# Shaping a minibinder against a bacterial tautomerase family protein

An arginine stood in a loop just beyond one of the target's strands, offering both a positive charge and a long side chain to pack against. The target was a bacterial tautomerase family protein, and the binder was a helical minibinder of 76 residues. All structures and binding outcomes described here were computational estimates, with none measured in the laboratory.

Target sequence: MPIVRISLPKTTLDHAQHIGQCVYQAMRDTIGIPEGDNFQVISQHEPGELVYDPSFYGIERSAGFMIIEVTLARGRAPEVKQRFYHRITELLSAECSVRPEDVMITLFEIGPGDFSLGEGKAQFLENLPPHLQELGAQPSEAPTN

Starting binder sequence: NPPPPTAFDFMMVIWRLEDAGRYRNALRANELALAAIEEPGYRLFLRPQREYLRELARAARERAARRSGLSSGRRR

A model of the two together, with the target as the first chain:
Amino acid sequence: MPIVRISLPKTTLDHAQHIGQCVYQAMRDTIGIPEGDNFQVISQHEPGELVYDPSFYGIERSAGFMIIEVTLARGRAPEVKQRFYHRITELLSAECSVRPEDVMITLFEIGPGDFSLGEGKAQFLENLPPHLQELGAQPSEAPTN
Amino acid sequence: NPPPPTAFDFMMVIWRLEDAGRYRNALRANELALAAIEEPGYRLFLRPQREYLRELARAARERAARRSGLSSGRRR
Repeated sequence: MPIVRISLPKTTLDHAQHIGQCVYQAMRDTIGIPEGDNFQVISQHEPGELVYDPSFYGIERSAGFMIIEVTLARGRAPEVKQRFYHRITELLSAECSVRPEDVMITLFEIGPGDFSLGEGKAQFLENLPPHLQELGAQPSEAPTN
Repeated sequence: NPPPPTAFDFMMVIWRLEDAGRYRNALRANELALAAIEEPGYRLFLRPQREYLRELARAARERAARRSGLSSGRRR
């Protein structure tokens, strides 16, 4: 259930979609998500709409600069996140002609009350199934019905 | 006869327990999930999470011991 936002320079639809596929594959390879758990917004930008420092922190950036933002549940160790960043740029450079120097990534870690999968519900705050109620320890979720 | 917990159910429980700072319970739920879930994508998440939860539980015990004065030894 991670949510991905990719902001990249204008290109072909096929190229943009392939970039999104690489990010999904990196999530599959590193952070652990079920097959098909892929939610992305891919936004293409005209020159001047992606603003970057060409050398901040000694990293040489180009007009190919892009930002990848991933919102995901807490619970992943820092080394898992490091493997994720590396895997993203590895796939993008191998398959999409994207320079690793042009890829900026941020993660937004959220708690179970911070999202809705749809229907105006917070699905991760719903009642626990009977097998897991002893583990749950949430004494008063909501009144029954 | 309720249906067995799904991977989603385990993720919900672990995440809620971690968010509440109940790391030992989250760790137990993680261990139950690893025993029940065969899908490799979930297991790739769950295995490193187990070690991370162990560290969080250890750190929380140390903070509790400092607040109670147990870690300061005996000033007797």

In the starting model, the binder's first helix lay along a largely hydrophobic target surface that included F124, L128, L132 and L135. Binder W15 reached target A73, P112 and F124, while binder D19 formed a salt bridge with that arginine, R74. The third helix covered the target's loops around G32 and G75.

Every mutation below was made in the binder. Each design was built from, and compared with, the best so far, called the working design.

## Design 1: N1G, A7F and F8H

N1G, A7F and F8H together gave a large predicted gain. In the first helix, F8 had packed against target L117 and F124. H8 kept F124, added Q123 and hydrogen-bonded to the Q123 backbone, something a phenyl ring cannot do. Positions 1 and 7 had no lasting target contact before or after. Nearby, binder M11 gained target F124, and binder W15 exchanged target I110 and G111 for R74.

The histidine offered a plausible explanation, although it was not tested alone. All three mutations entered the working design.

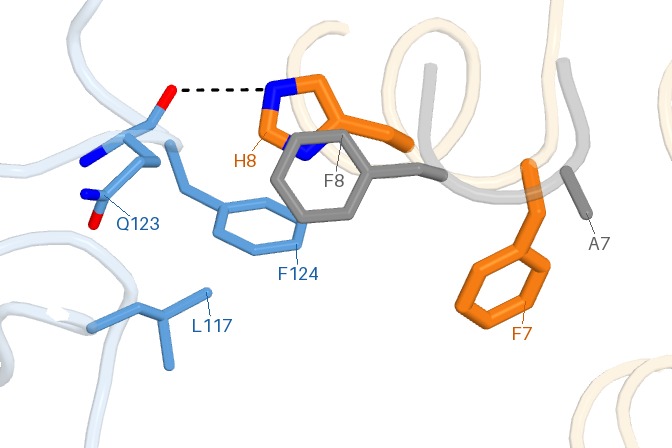
F8H and A7F with target L117, Q123 and F124; in the close-ups, old side chains are gray, new ones orange and target residues blue. Dashes in these pictures mark polar contacts in a single prediction; the text goes by what most predictions agree on, which may be fewer bonds.

## Design 2: D9E, Y23N and L44Y

With D9E, Y23N and L44Y, the modelled interaction became much weaker. E9 kept target L132 but lost P129, and position 23 stayed off the interface. In the third helix, L44 had rested on target T30 and G32, whereas Y44 reached only G32, a contact its neighbour F45 lost. The larger ring may have fitted this loop poorly. The mutations were discarded.

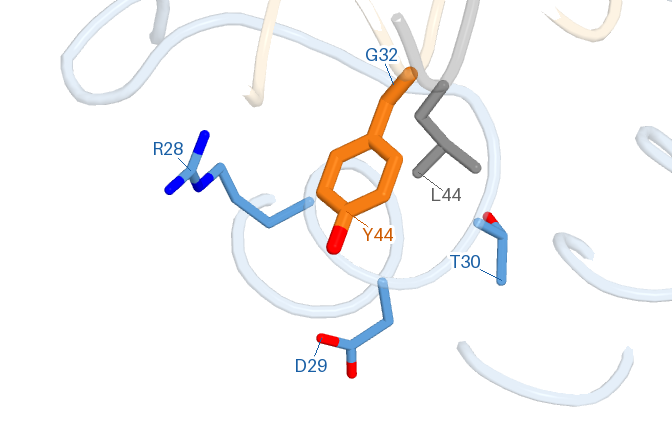
L44Y with target R28, D29, T30 and G32.

## Design 3: E18Y, R22H and L32E

A predicted loss followed E18Y, R22H and L32E. Y18 packed on target R74 and G75 but could not keep the glutamate's salt bridge to R74. Position 22 moved from target S140 to P143, and binder E32 placed a charge against the nonpolar target L135. The binder also shifted, pulling its H8 away from target Q123 and F124. Any of these could have contributed, and none of the mutations was kept.

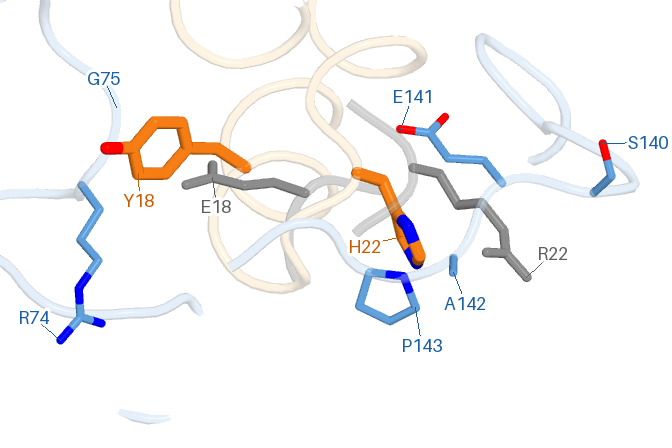
R22H and E18Y with target R74, G75 and S140 to P143.

## Design 4: E18L, N25S and A60V

E18L, N25S and A60V produced a large predicted loss. L18 covered target R74 and G75, again without a salt bridge. S25 hydrogen-bonded to target E141, which N25 had only grazed, and V60 lost a faint contact with target N145. Binder H8 also lost its hydrogen bond to target Q123. New bonds to the target's tail evidently did not compensate, and the working design stood.

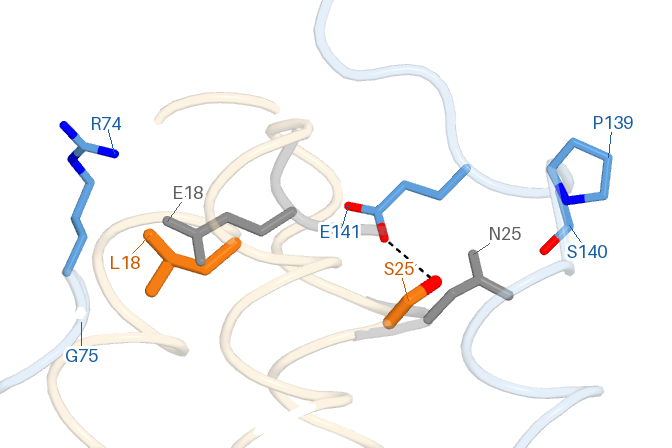
N25S and E18L with target R74, G75 and P139 to E141.

## Design 5: A35E and E39D

The modelled interaction weakened sharply with A35E and E39D, and the binder could not be placed reliably. Binder A35 had made no stable contact, while E39, in a loop, had packed on target P34. Aspartate preserves charge but shortens reach, which may have mattered, as may the added charge at position 35. Both mutations were dropped.

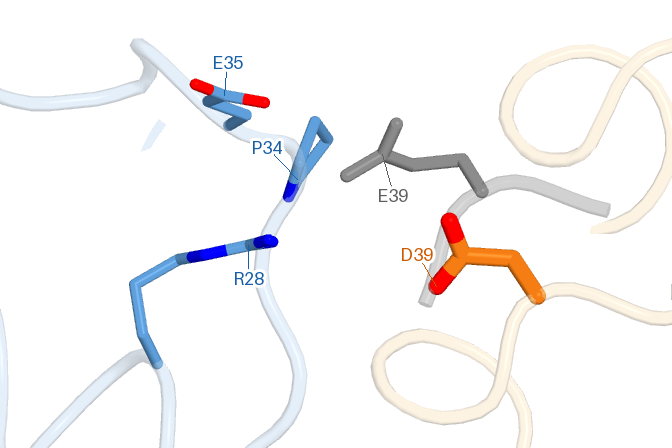
E39D with target R28, P34 and E35.

## Design 6: P5F, W15L and Y52T

P5F, W15L and Y52T led to a large predicted loss and an uncertain binding position. Binder P5 had touched target L132, and Y52 had lain on target G75. W15 had spanned target A73, R74, P112 and F124, a breadth that leucine probably could not match. The set was rejected.

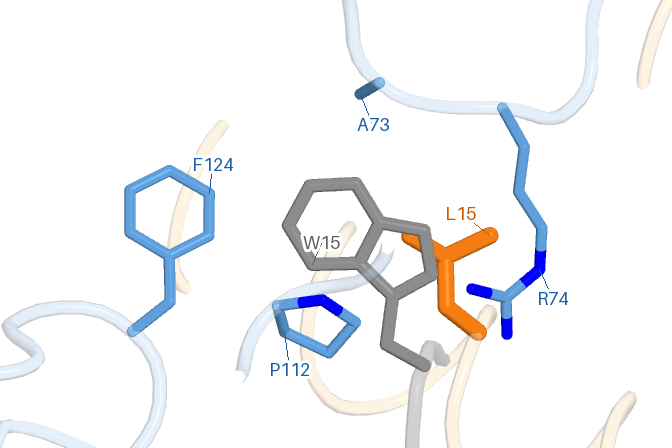
W15L with target A73, R74, P112 and F124.

## Design 7: M12F and E18G

Combining M12F with E18G made the modelled interaction far weaker. F12 retained the methionine's contacts with target F124 and L128 and added L125, but neighbouring binder M11 lost F124. G18 gave up both the packing and the salt bridge with target R74. Glycine also tends to destabilize helices, so position 18 was a reasonable suspect. Neither mutation was retained.

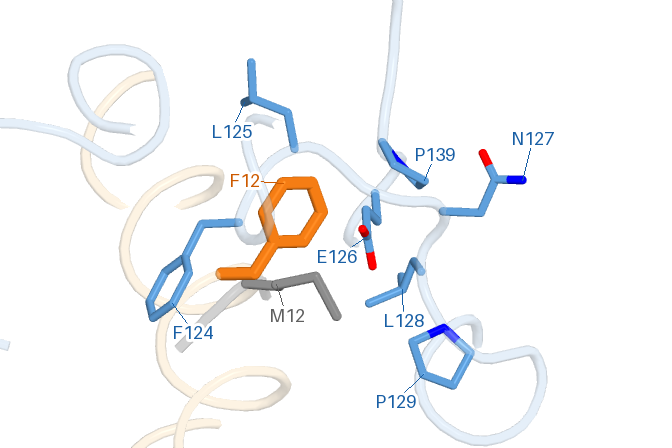
M12F with target F124 to P129 and P139.

## Design 8: D9V, F45N and Q49H

D9V, F45N and Q49H brought a steep predicted loss, leaving no trustworthy model of the complex. Binder D9 had packed on target P129 and L132, and Q49 had just brushed target G75. F45 had bridged target G32, G75 and R76. Glycines expose backbone on which a ring can lie, and a small polar asparagine would probably cover it less well. The working design was unchanged.

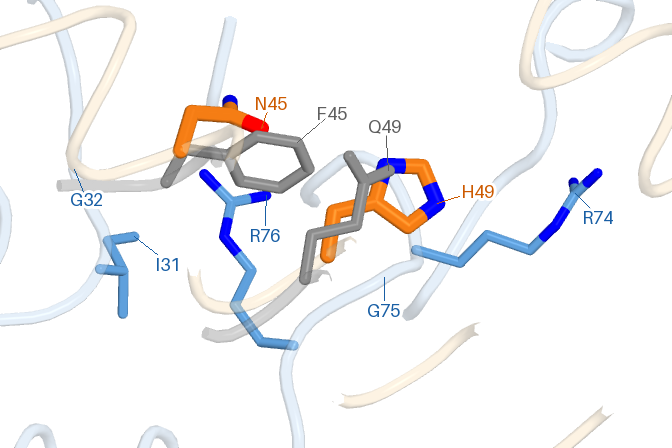
F45N and Q49H with target I31, G32 and R74 to R76.

## Design 9: N25E, Y42L and L44M

A large predicted loss came from N25E, Y42L and L44M. Position 25 remained at the fringe of the target's tail, L42 kept the tyrosine's contact with target P34, and M44 added target D29 to T30 and G32. Farther away, binder W15 lost target R74 and binder L32 lost target L135. The local contacts did not explain the drop, and the mutations were set aside.

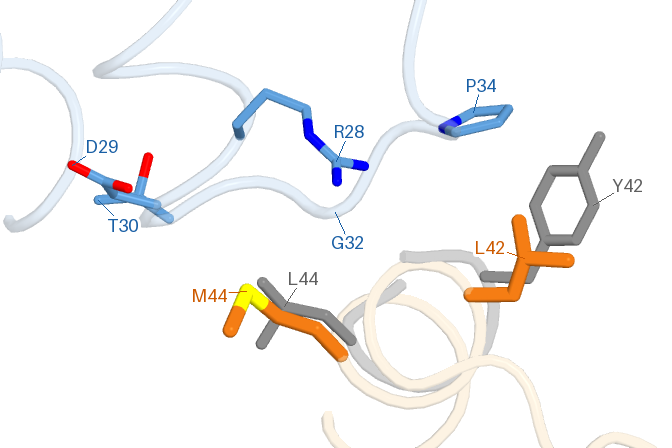
L44M and Y42L with target R28, D29, T30, G32 and P34.

## Design 10: L44F and Y52F

L44F and Y52F greatly weakened the modelled interaction, and no dependable placement emerged. The first put a ring where leucine had met target T30 and G32. The second removed the hydroxyl from the tyrosine over target G75. Both looked conservative, but their effects could not be separated, and neither was kept.

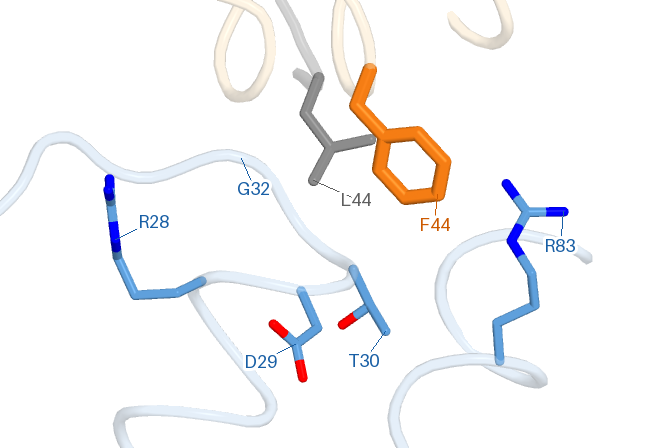
L44F with target R28, D29, T30, G32 and R83.

## Design 11: W15L and Y52S

For W15L with Y52S, the predicted loss was large and the binder's position again unresolved. This pair removed the rings that had met target A73, R74, P112 and F124, and target G75, respectively. With binder P5 intact this time, the result suggested that at least one ring was important. The pair was discarded.

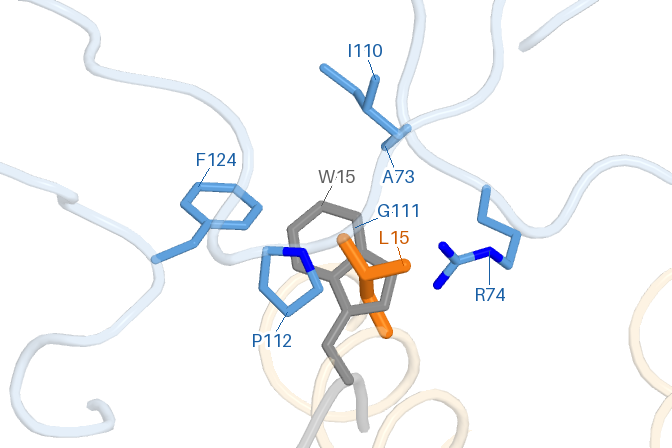
W15L with target A73, R74, I110 to P112 and F124.

## Design 12: R24Q, G41M and Y42Q

R24Q, G41M and Y42Q caused a large predicted loss, with no reliable docking arrangement. Glutamine could not reproduce the salt bridge from binder R24 to target E141, and Q42 replaced a ring on target P34. G41 had sat close to target R28 and G32 to P34, where a side chain may have been hard to accommodate. None was carried forward.

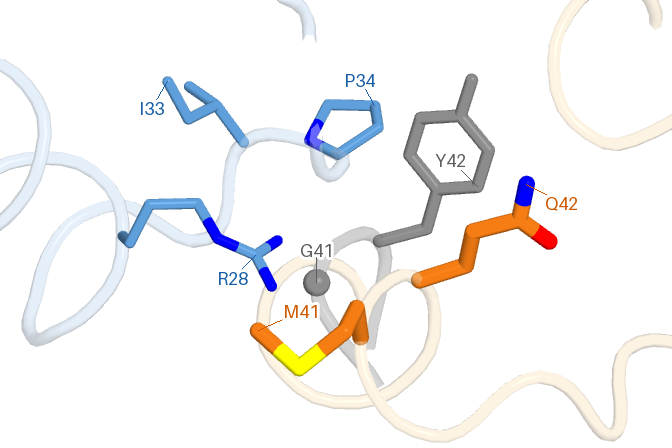
G41M and Y42Q with target R28, I33 and P34.

## Design 13: H8S, D9P and N25L

The modelled interaction was much weaker after H8S, D9P and N25L, and the binder's placement was doubtful. Serine removed the ring that had met target Q123 and F124. Proline, which lacks a backbone amide hydrogen, may have distorted the first helix beside target P129 and L132. N25 had only skimmed the target's tail. The working design remained in place.

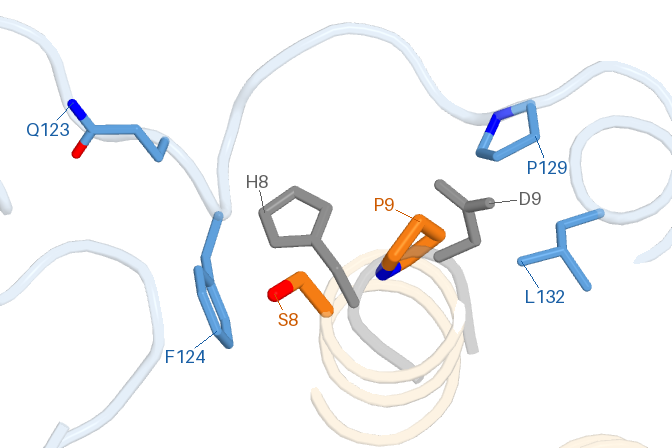
D9P and H8S with target Q123, F124, P129 and L132.

## Design 14: F10L and P48L

F10L and P48L yielded a large predicted gain. Position 10 had no persistent target contact with either side chain. In the third helix, P48 had touched target V80, and L48 reached both V80 and I31. Leucine suited these aliphatic partners and may also have regularized the helix. Binder E39 gained a hydrogen bond to the backbone of target E35, and binder Y52 gained target R76, although binder W15 lost target R74.

The contacts pointed toward P48L, but it was not isolated from F10L. Both joined the working design.

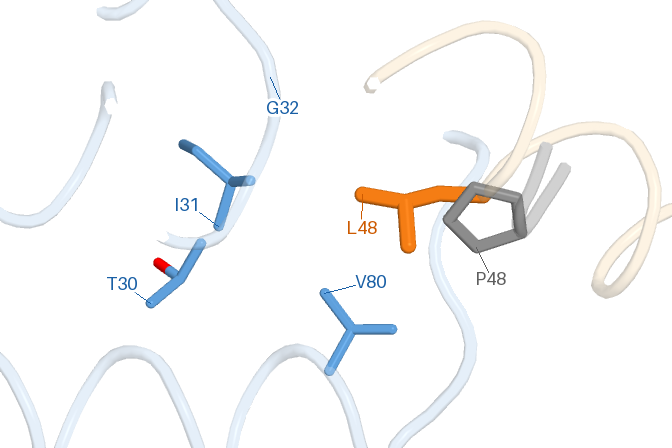
P48L with target T30, I31, G32 and V80.

## Design 15: R22S, R28Y and Q49L

R22S, R28Y and Q49L left the modelled interaction essentially unchanged. All three positions had been marginal contacts. S22 now hydrogen-bonded to the backbone of target Q138 and S140, Y28 packed on target L135 and P143, and L49 on target G75. Binder P5 and L32, however, lost target L132 and L135, respectively, perhaps offsetting the additions. The mutations were not adopted.

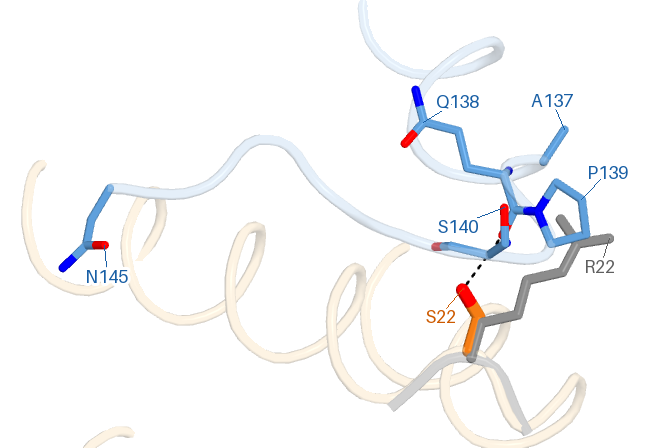
R22S with target A137 to S140 and N145.

## Design 16: D9E and L17F

Neither a predicted gain nor a loss was evident with D9E and L17F. E9 exchanged target P129 for L128 while keeping L132. F17 packed on target L135, G136 and A137, in a region the leucine had hardly reached. Tolerance of D9E here suggested that it was not the main cause of the predicted loss in design 2, though the background differed. The working design was retained.

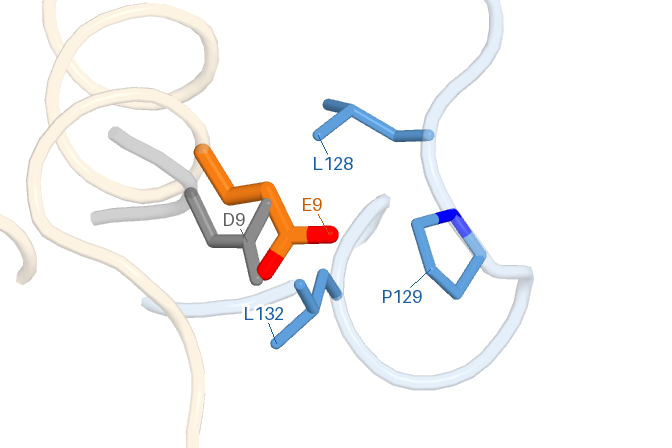
D9E with target L128, P129 and L132.

## Design 17: M12Q, D19E and L44K

The modelled interaction got weaker with M12Q, D19E and L44K. Q12 kept target F124 and L128 and replaced packing on E126 with a hydrogen bond to its backbone. E19 preserved the salt bridge to target R74 and added packing on R74 and P112. K44 stayed on target G32 and bonded to the D29 backbone. Burying polar groups in place of nonpolar ones may have cost more than the bonds returned. The set was dropped.

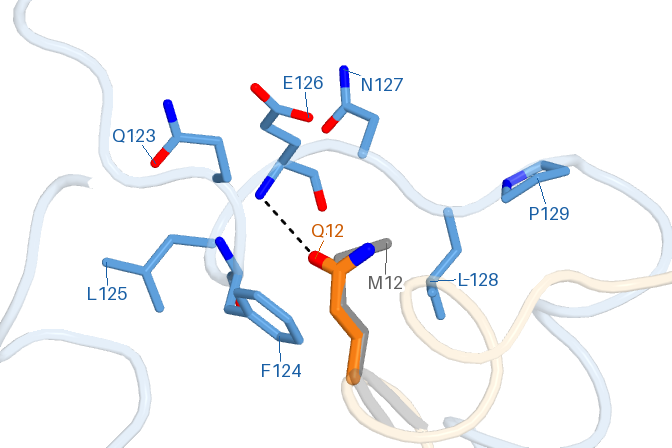
M12Q with target Q123 to P129.

## Design 18: E18D and G41S

E18D and G41S resulted in a predicted loss. The shorter D18 kept the salt bridge to target R74 but no longer packed against it. S41 hydrogen-bonded to target R28 and packed on P34, while binder E39 lost its contacts with target R28, P34 and E35. The serine may have displaced a more useful partner. Neither mutation was kept.

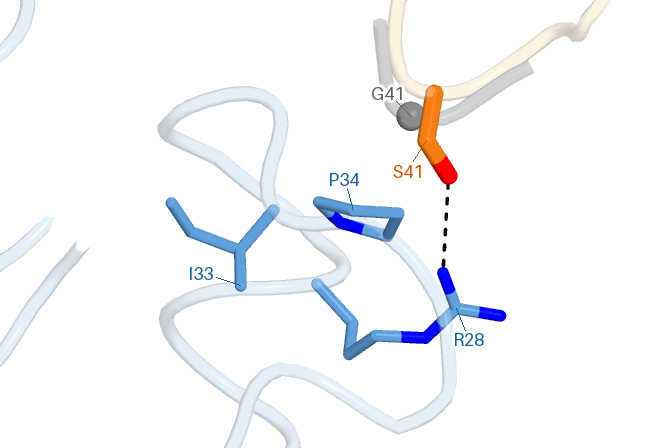
G41S with target R28, I33 and P34.

## Design 19: M12Q, Y52E and E55K

With M12Q, Y52E and E55K, the modelled interaction weakened. Q12 again bonded to the backbone of target E126, and E52 kept target G75 but traded R76 for A77. K55 turned a like-charge encounter with target E79 into a salt bridge. Any benefit was apparently outweighed, perhaps by losing the methionine or the tyrosine ring. These mutations were also discarded.

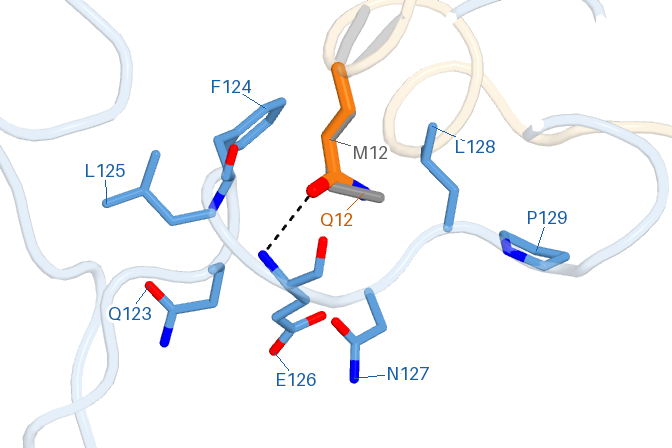
M12Q with target Q123 to P129.

## The final design

Design 14 was the best overall, carrying N1G, A7F, F8H, F10L and P48L. It showed a large predicted gain over the start and a confidently modelled interface.

Final binder sequence: GPPPPTFHDLMMVIWRLEDAGRYRNALRANELALAAIEEPGYRLFLRLQREYLRELARAARERAARRSGLSSGRRR

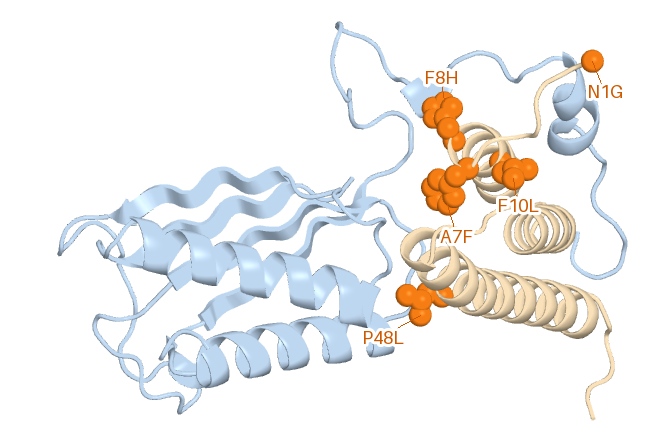
The final complex, with the target pale blue, the binder pale orange and side chains that differ from the start as orange spheres.

## What the predictions favored

Because mutations came in groups, these preferences remained inferences. On the binder's first helix, the predictions favored nonpolar M12 and V13 against target L128 and its neighbours, with the broad ring of W15 across target A73, P112 and F124. Binder H8 supplied both packing and a hydrogen bond at target Q123. Target R74 was best served by acidic binder residues at 18 and 19, with glutamate at 18 providing reach as well as charge.

Around the third helix, the predictions favored binder E39 beside target R28, glycine at 41 and leucine at 44. Binder Y42, F45 and Y52 laid rings over the target loops containing P34, G32 and G75, while binder L48 met the aliphatic target I31 and V80.

The predictions argued against shrinking those rings or W15, replacing E18 or L44, making position 12 polar, or putting proline into the first helix. Extra contacts with the target's C-terminal tail brought no predicted gain in the combinations tried.